Target, a STAS domain-containing protein from Desulfovibrionaceae: MELTRLEQGGKPIYAVAGKCTVEHAATLRQSLLKAVSEQNVLTLDVSGVEEADITFLQLLLATALTLEQNGGSLRRHGTISPAALAAARVSGFARTPKLANFFSDED

Starting antibody Fv: VH: QVQLVQSGAEVKKPGASVKVSCKASGYTDTSNNSHWVRQAPGQGLEWMGRIHFEDGETKYAPRLQDRVTMTRDTSTSTVYMELSSLRSEDTAVYYCARNVNIDKQYWGQGTTVTVSS VL: DVVMTQSPLSLPVTLGQPASISCKSSQSLLFAFFPDQLNWFQQRPGQSPRRLIYWADRRDSGVPDRFSGSGSGTDFTLKISRVEAEDVGVYYCMQSLEPPNTFGQGTRLEIK

Backbone model:
């Protein structure tokens, strides 16, 4: 699992790649906390997520809630990988108000 | 550097209203919360509420929610706090605060509001 | 409302020595899988408040590293490793988990 800050059009995009499962949750959590501290509007690219389980969705929800408390938001850039989408469907988290827009087809 | 500059001191009579402004300079991001906090003479800090600068959504402290209104003007990077039906216990210094990022918070210089008969 | 209780309320400290301030909340401030929603503020005499710590143990940008926060759940501590003259003032904890945000009573730090 890697989280990488990229610049695109003068705005940072944070790309998540690899295995976003419970075994890597502590590392992903630390990386997300750093990203949240740097941006009030955090844009994630999740197209490179190869594996995901419910901990990935729990961390996304926590990230969205934290940003919202500080007046920001969580946004998605690009497509959702099949693994991330499957985890979102199984968990039901994609339908929560805080993540509905993140998993929608509208950017 | 980011600065929050508040409007000047006000003296008001009971029953009047006061509107305090807080303008940010050196920063134009709209995705932030601005908070209002007051401090009565010799006392601690009391959170009054916050306004989300981009969409104008507010959350107020319940004991003030029937008397406080917060608004913003995105074109001037300014937030406002209006407190109505003033009482002597509303005498305080009123502060605005704004987060640039989660790790950096700025405070205005404070606005003294005195309510006296 | 979440009640925040600080101790001590008055803290005389010898210059160069450590200082410690306790803050207890009436309910857990842990936020999902993310850090506790506990903040520490400093107010120097005649000045606006300044945030020192967010998320219980993270320093705001530009805050000296002699300030540190610790604790989780309901019990939190602010420490100053070596008190300097400029540290005189009142220190407040504040929870930002449940509106209304609420402050502790304040701890006055003085050099003795």
């Amino acid at each position: 699992m890697e989280l990488t800050r990229l610049e695109q059009g003068g705005k940072p995009i944070y790309a998540v790649a690899g295995k976003c499962t419970v075994e890597h949750a502590a590392t992903l959590r630390q990386s997300l906390l750093k990203a949240v501290s740097e941006q009030n509007v955090l844009t994630l690219d999740v197209s490179g997520v190869e594996e995901a389980d419910i901990t990935f969705l729990q961390l996304l929800l926590a990230t969205a809630l934290t940003l919202e408390q500080n007046g920001g938001s969580l946004r998605r850039h690009g497509t959702i990988s099949p693994a991330a989408l499957a985890a979102a469907r199984v968990s039901g988290f994609a339908r929560t108000p805080k993540l509905a827009n993140f998993f929608s087809d509208e950017d | 550097q980011v600065q929050l500059v508040q409007s000047g001191a006000e003296v008001k009579k009971p029953g009047a209203s006061v509107k305090v402004s807080c303008k940010a300079s050196g920063y134009t991001d709209t995705s932030n919360n601005s908070h209002w906090v007051r401090q009565a003479p010799g006392q601690g800090l009391e959170w009054m509420g916050r306004i989300h600068f981009e969409d104008g959504e507010t959350k107020y402290a319940p004991r003030l929610q029937d008397r406080v209104t917060m608004t913003r003007d995105t074109s001037t990077s300014t937030v406002y706090m209006e407190l109505s039906s003033l009482r002597s216990e509303d005498t305080a210094v009123y502060y605005c605060a704004r987060n640039v990022n989660i790790d950096k918070q700025y405070w205005g210089q404070g606005t003294t509001v005195t309510v006296s008969s | 409302d979440v009640v925040m209780t600080q101790s001590p309320l008055s803290l005389p400290v010898t210059l160069g020595q450590p200082a410690s301030i306790s803050c207890k909340s009436s309910q857990s401030l842990l936020f999902a899988f993310f850090p506790d929603q506990l903040n520490w503020f400093q107010q120097r005499p005649g000045q606006s408040p300044r945030r020192l710590i967010y998320w219980a143990d993270r320093r705001d940008s530009g805050v000296p590293d002699r300030f540190s926060g610790s604790g989780s759940g309901t019990d939190f501590t602010l420490k100053i490793s070596r008190v300097e003259a400029e540290d005189v003032g009142v220190y407040y904890c504040m929870q930002s988990l449940e509106p209304p945000n609420t402050f502790g009573q304040g701890t006055r730090l003085e050099i003795k």

The site spans two helical stretches of the target, R29 to E38 and L59 to N70, and the loop and strand residues following each. Initially, light chain aromatics cover L33, V36 and A62 to T66, while the heavy chain hydrogen-bonds to N40 and Q69 to G71.

Numbering is sequential along each chain rather than by an antibody scheme. Antibody residues are marked heavy or light, and unmarked residues are the target's. All structures and effects on binding here come from computation, not experiment.

## Mutant 1: heavy 33 and 101

Heavy N33W with heavy N101Y is predicted to be tolerated, without gain, so the starting design remains the current lead. The tryptophan still lies against N70 and G71, but hydrogen-bonds to the backbone of E68 instead of Q69. The tyrosine only grazes N70, and heavy N32 loses its backbone bond to G71. The extra bulk seems to buy little new contact.

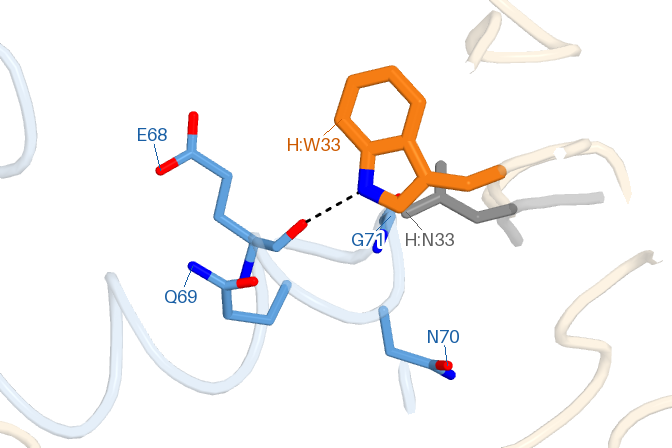
Heavy N33W beside target E68 to G71, with the old side chain gray, the new one orange and target residues blue. In every panel, a dashed line is a polar contact in that particular model; the discussion ignores those that don't recur across predictions.

## Mutant 2: light 37 and 96

With light Q37L and light S96H, the antibody is expected to be a weaker binder. Both original residues sit at the fringe of Q69. The mutant cannot be placed reliably on the target, so contacts offer no explanation.

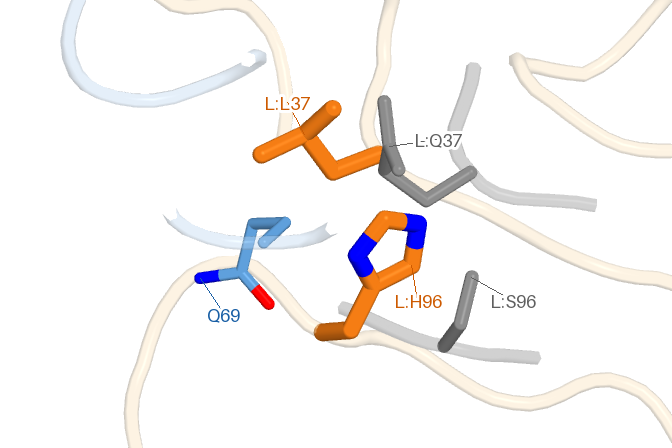
Light Q37L and light S96H near target Q69.

## Mutant 3: heavy 32 and 101

Combining heavy N32Y and heavy N101A is predicted to be damaging. The tyrosine rests on N40 and N70 but lacks the asparagine's backbone bond to G71, and the alanine makes no lasting contact. Heavy N99 also loses its bond to N70, and heavy I102 leaves V36 and N70. These losses plausibly outweigh a new contact between light F31 and A62.

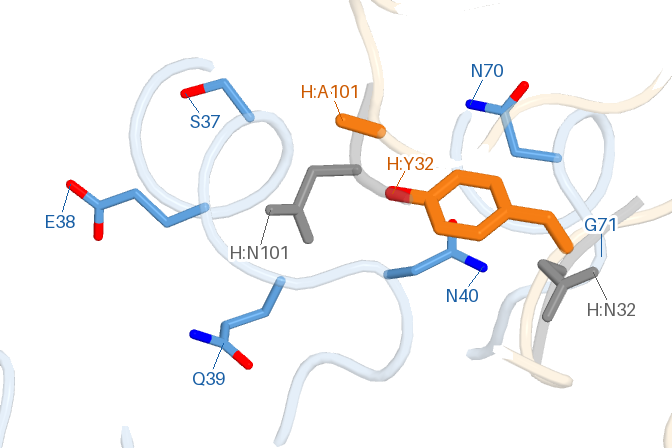
Heavy N32Y and heavy N101A with target S37 to N40, N70 and G71.

## Mutant 4: heavy 32

Heavy N32Q alone is expected to give a weaker binder. Glutamine keeps the amide and adds one methylene, yet the backbone bond to G71 gives way to glancing contacts. Tyrosine loses that bond too, suggesting that asparagine supports the loop shape it requires. A side chain can matter even when the backbone makes the contact.

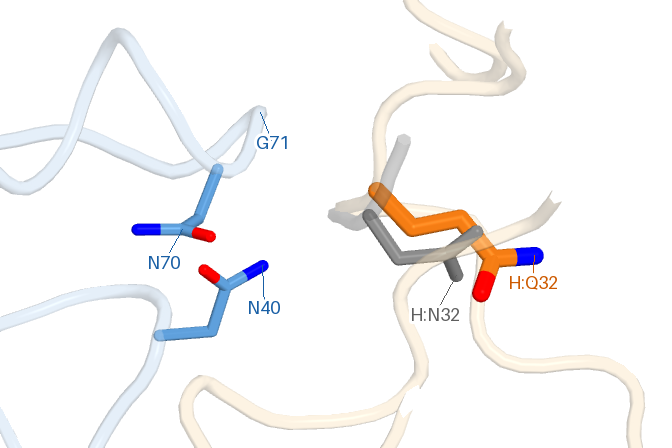
Heavy N32Q near target N40, N70 and G71.

## Mutant 5: heavy 52 and light 34

Heavy H52Q plus light F34Q is predicted to be advantageous, and this mutant becomes the current lead. Heavy Q52 preserves the histidine's packing and hydrogen bond at G71. Light Q34 touches A62 and L65, where phenylalanine covers L33, A62, T63 and T66. Light W55 gains S37, while light F31 loses L65, T66 and Q69. The contacts do not readily explain the gain, and this pair alone cannot show which replacement matters.

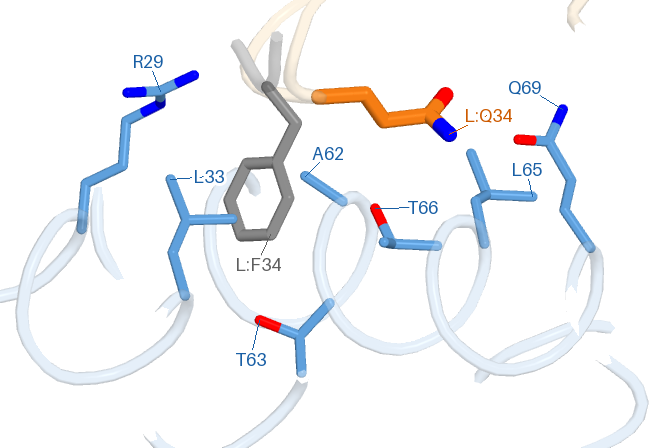
Light F34Q among target L33, A62, T63, L65 and T66.

## Mutant 6: light 34

The reversion light Q34F is expected to make a much weaker binder. The ring recovers L33, A62, T63 and T66, and light F31 regains L65. Because heavy Q52 stays, this isolates a strong preference for glutamine over phenylalanine at light 34. Perhaps the ring holds the loop in a less favorable arrangement despite its broader packing.

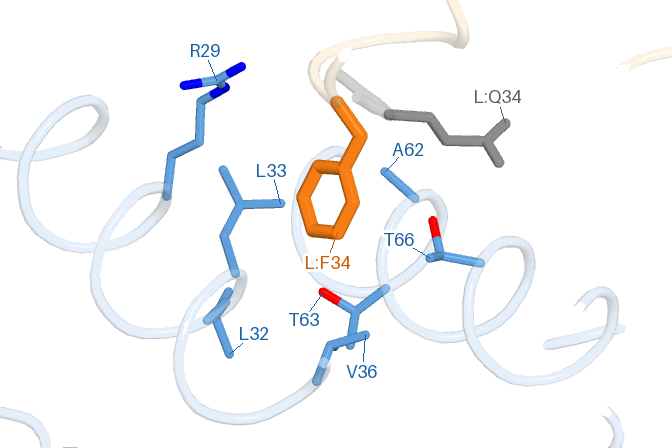
Light Q34F with target L33, A62, T63 and T66.

## Mutant 7: light 33 and 34

Together, light F33N and light Q34F are predicted to be severely damaging. Light N33 keeps the backbone bond to R29 but packs there instead of on Q58 and L59, while light F34 reaches across both helices. The antibody shifts: heavy R50 gains a salt bridge to E68, but the bonds from heavy N33 to Q69 and heavy Q52 to G71 disappear. Since light Q34F is costly alone, the asparagine's share is unclear.

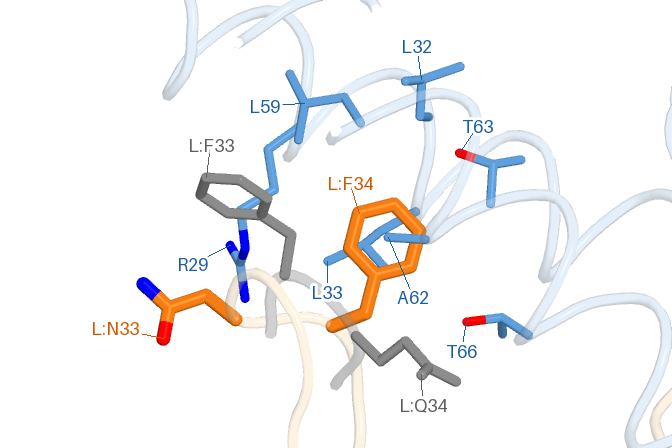
Light F33N and light Q34F among target R29, L33, L59, A62 and T63.

## Mutant 8: heavy 101 and light 58

The mutant carrying heavy N101D and light R58H is expected to be a weaker binder. In the current lead, heavy N101 hydrogen-bonds to the backbone of E38 and N40. Aspartate loses both bonds, and heavy D103 and light Y54 let go of S37. Its side chain cannot donate a hydrogen bond and may be repelled by E38. Light H58 also loses the arginine's faint contacts with Q30 and L33, so the cause is not isolated.

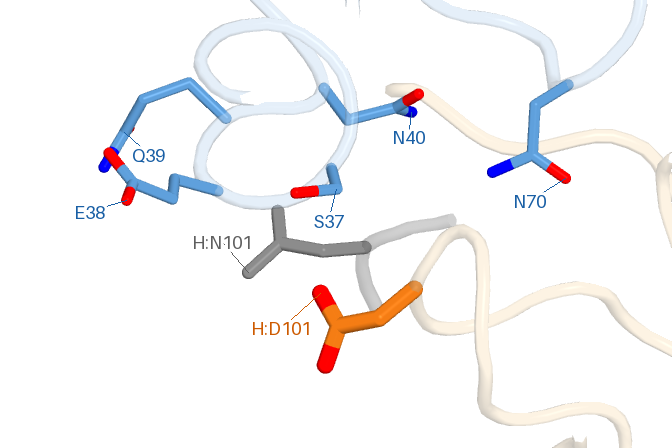
Heavy N101D beside target S37 to N40 and N70.

## Mutant 9: light 96 and 97

For light S96R with light L97I, the predicted effect is damaging. Both original residues merely brush Q69. Arginine adds a hydrogen bond to its backbone, while isoleucine makes no stable contact. Elsewhere, heavy N101 loses its bond to E38 and light Y54 leaves S37, so the local gain may cost more across the interface.

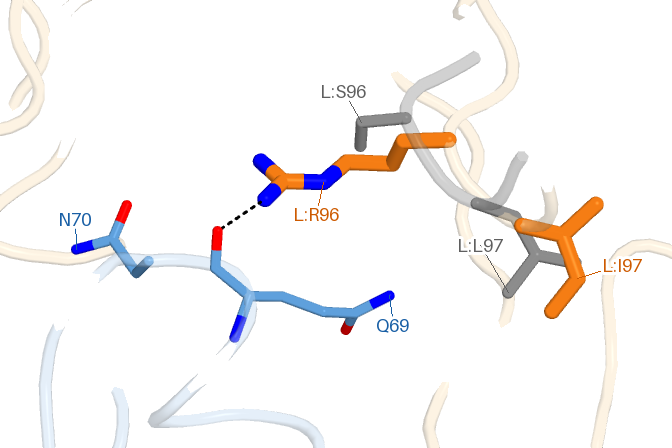
Light S96R and light L97I near target Q69 and N70.

## Mutant 10: light 34 and 99

Pairing light Q34F with light P99L is expected to yield a far weaker binder. Phenylalanine again spreads over L33, A62, T63 and T66, while neither residue at light 99 holds a target contact. Each mutant restoring this ring suffers a large loss, which points to it as the likely cause.

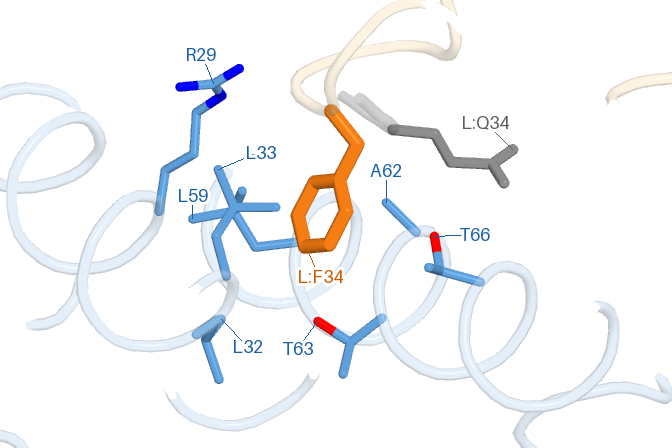
Light Q34F against target L33, A62, T63 and T66.

## Mutant 11: heavy 31 and 33

Heavy S31R and heavy N33F are jointly predicted to be advantageous, and both join the current lead. Arginine retains serine's backbone bond to N40, and its long side chain reaches V41 and G72. Phenylalanine trades hydrogen bonds to Q69 and N70 for packing across Q69 to G71, while heavy Q52 stops packing against G71. Wider coverage of this turn may explain the gain, though neither replacement is tested alone.

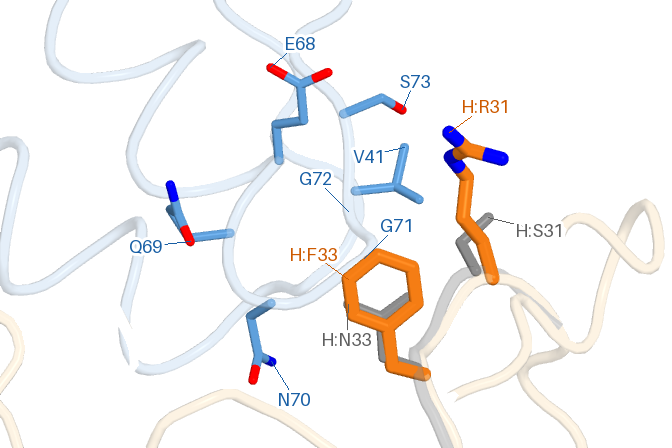
Heavy S31R and heavy N33F with target V41 and E68 to S73.

## Mutant 12: light 31 and 33

Light F31H with light F33Y is predicted to be neutral, leaving the current lead unchanged. Histidine gives up the contact with L65. Tyrosine keeps the backbone bond to R29 and the packing on Q58 and L59, and also leans on R29. The loss and gain may cancel, or both may be minor.

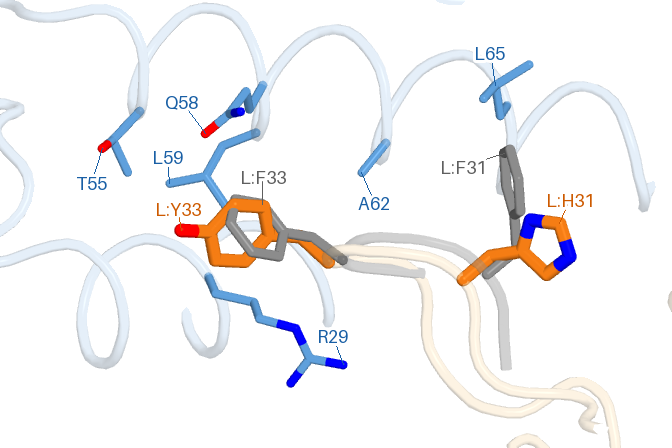
Light F31H and light F33Y near target R29, Q58, L59 and L65.

## Mutant 13: light 35

With light P35M, the antibody is expected to be a stronger binder, and it becomes the current lead. Methionine keeps proline's contact with L33 but not T66. Light F33 loses Q58, light Q34 loses A62 and heavy F33 loses Q69. The gains lie in CDR-H3: heavy I102 forms a backbone bond with S37, heavy N101 meets Q39 and heavy D103 meets E38. Removing proline's backbone constraint may let the antibody settle closer to this segment.

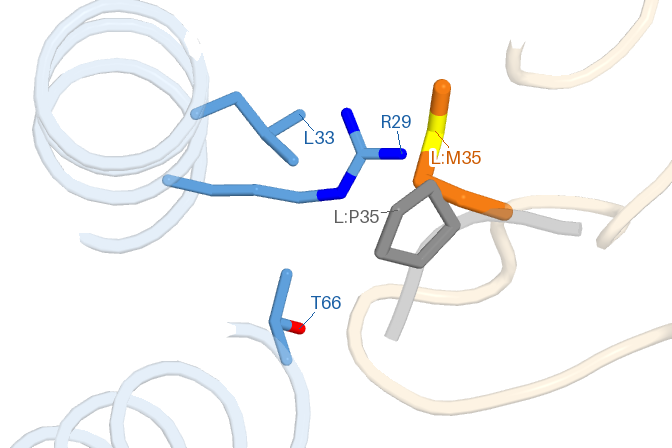
Light P35M beside target R29, L33 and T66.

## Mutant 14: light 32

The replacement light A32G is predicted to be damaging. Alanine nestles against A62 and L65, whereas glycine only skims A62 and T66. Deleting the methyl group probably leaves a gap and may loosen the loop.

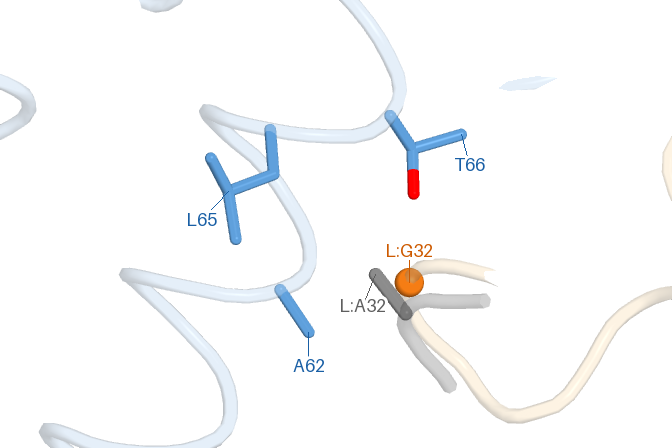
Light A32G with target A62, L65 and T66.

## Mutant 15: heavy 31 and 52

Introducing heavy R31N and heavy Q52T is expected to produce a weaker binder. Asparagine holds N40 and V41 but misses G72, and threonine loses the bond to the G71 backbone. Both side chains may be too short. The CDR-H3 contacts gained in mutant 13 also vanish, although heavy F33 regains Q69 and heavy N99 adds a backbone bond to N70.

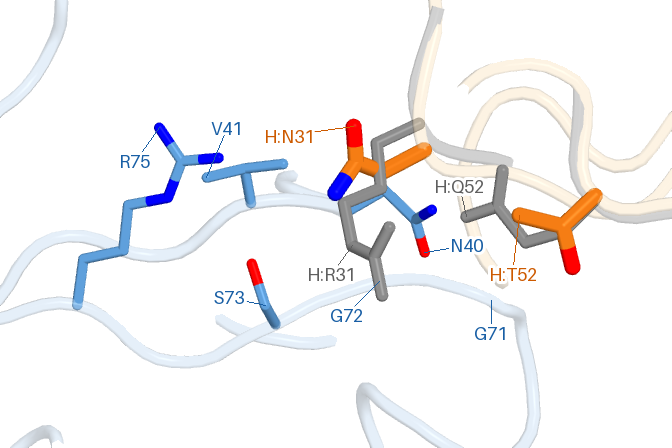
Heavy R31N and heavy Q52T near target N40, V41, G71 and G72.

## Mutant 16: heavy 99 and 101

Heavy N99H plus heavy N101S is predicted to be tolerated, but brings no improvement and is not kept. Histidine reproduces asparagine's bond and packing at N70. Serine still touches E38 but loses Q39 and the bonds to E38 and N40, so those bonds appear dispensable here. Their loss alone may therefore not explain mutant 8.

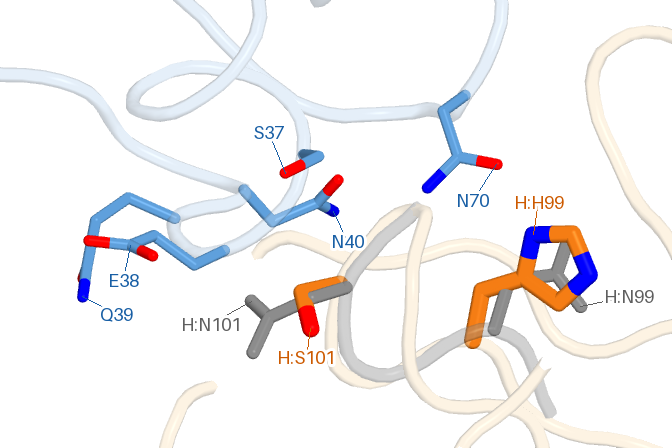
Heavy N99H and heavy N101S with target S37 to N40 and N70.

## What this target wants

The best design is mutant 13, carrying heavy S31R, N33F and H52Q with light F34Q and P35M. Its interface is modelled with confidence, and it is expected to be a much stronger binder than the start.

Final sequence: VH: QVQLVQSGAEVKKPGASVKVSCKASGYTDTRNFSHWVRQAPGQGLEWMGRIQFEDGETKYAPRLQDRVTMTRDTSTSTVYMELSSLRSEDTAVYYCARNVNIDKQYWGQGTTVTVSS VL: DVVMTQSPLSLPVTLGQPASISCKSSQSLLFAFQMDQLNWFQQRPGQSPRRLIYWADRRDSGVPDRFSGSGSGTDFTLKISRVEAEDVGVYYCMQSLEPPNTFGQGTRLEIK

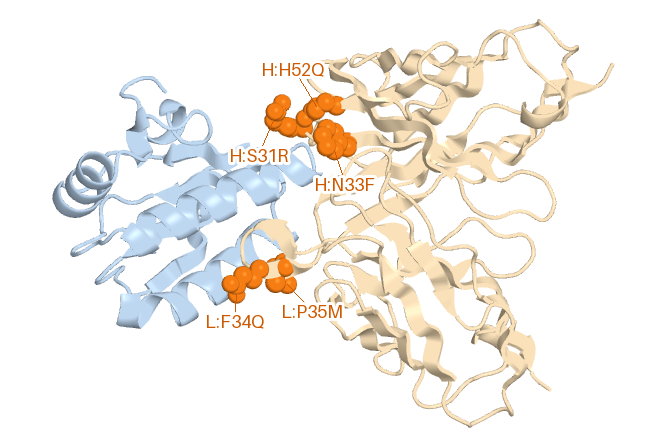
The final complex, with the target pale blue, the antibody pale orange and side chains that differ from the start as orange spheres.

On the helices, the predictions favor hydrophobic light chain residues: aromatics at light 33 and 55, alanine over glycine at light 32, and methionine over proline at light 35. Light 34 is the exception. Glutamine is strongly preferred to phenylalanine there, even though it is not among the final design's main contacts.

Around N40, V41 and N70 to G72, they favor a long arginine at heavy 31 paired with phenylalanine at heavy 33, and a hydrogen-bonding side chain at heavy 52 that reaches G71. Heavy 99 suits a polar partner for N70, and heavy 101 a small, neutral polar residue, while heavy 102 and 103 hold S37 through their backbones.

The predictions argue against enlarging heavy N32 and, less certainly because these replacements come in pairs, against aspartate at heavy 101, shorter residues at heavy 31 and 52, or bulky ones at light 96. The clearest thing to avoid is phenylalanine at light 34, however well it appears to pack.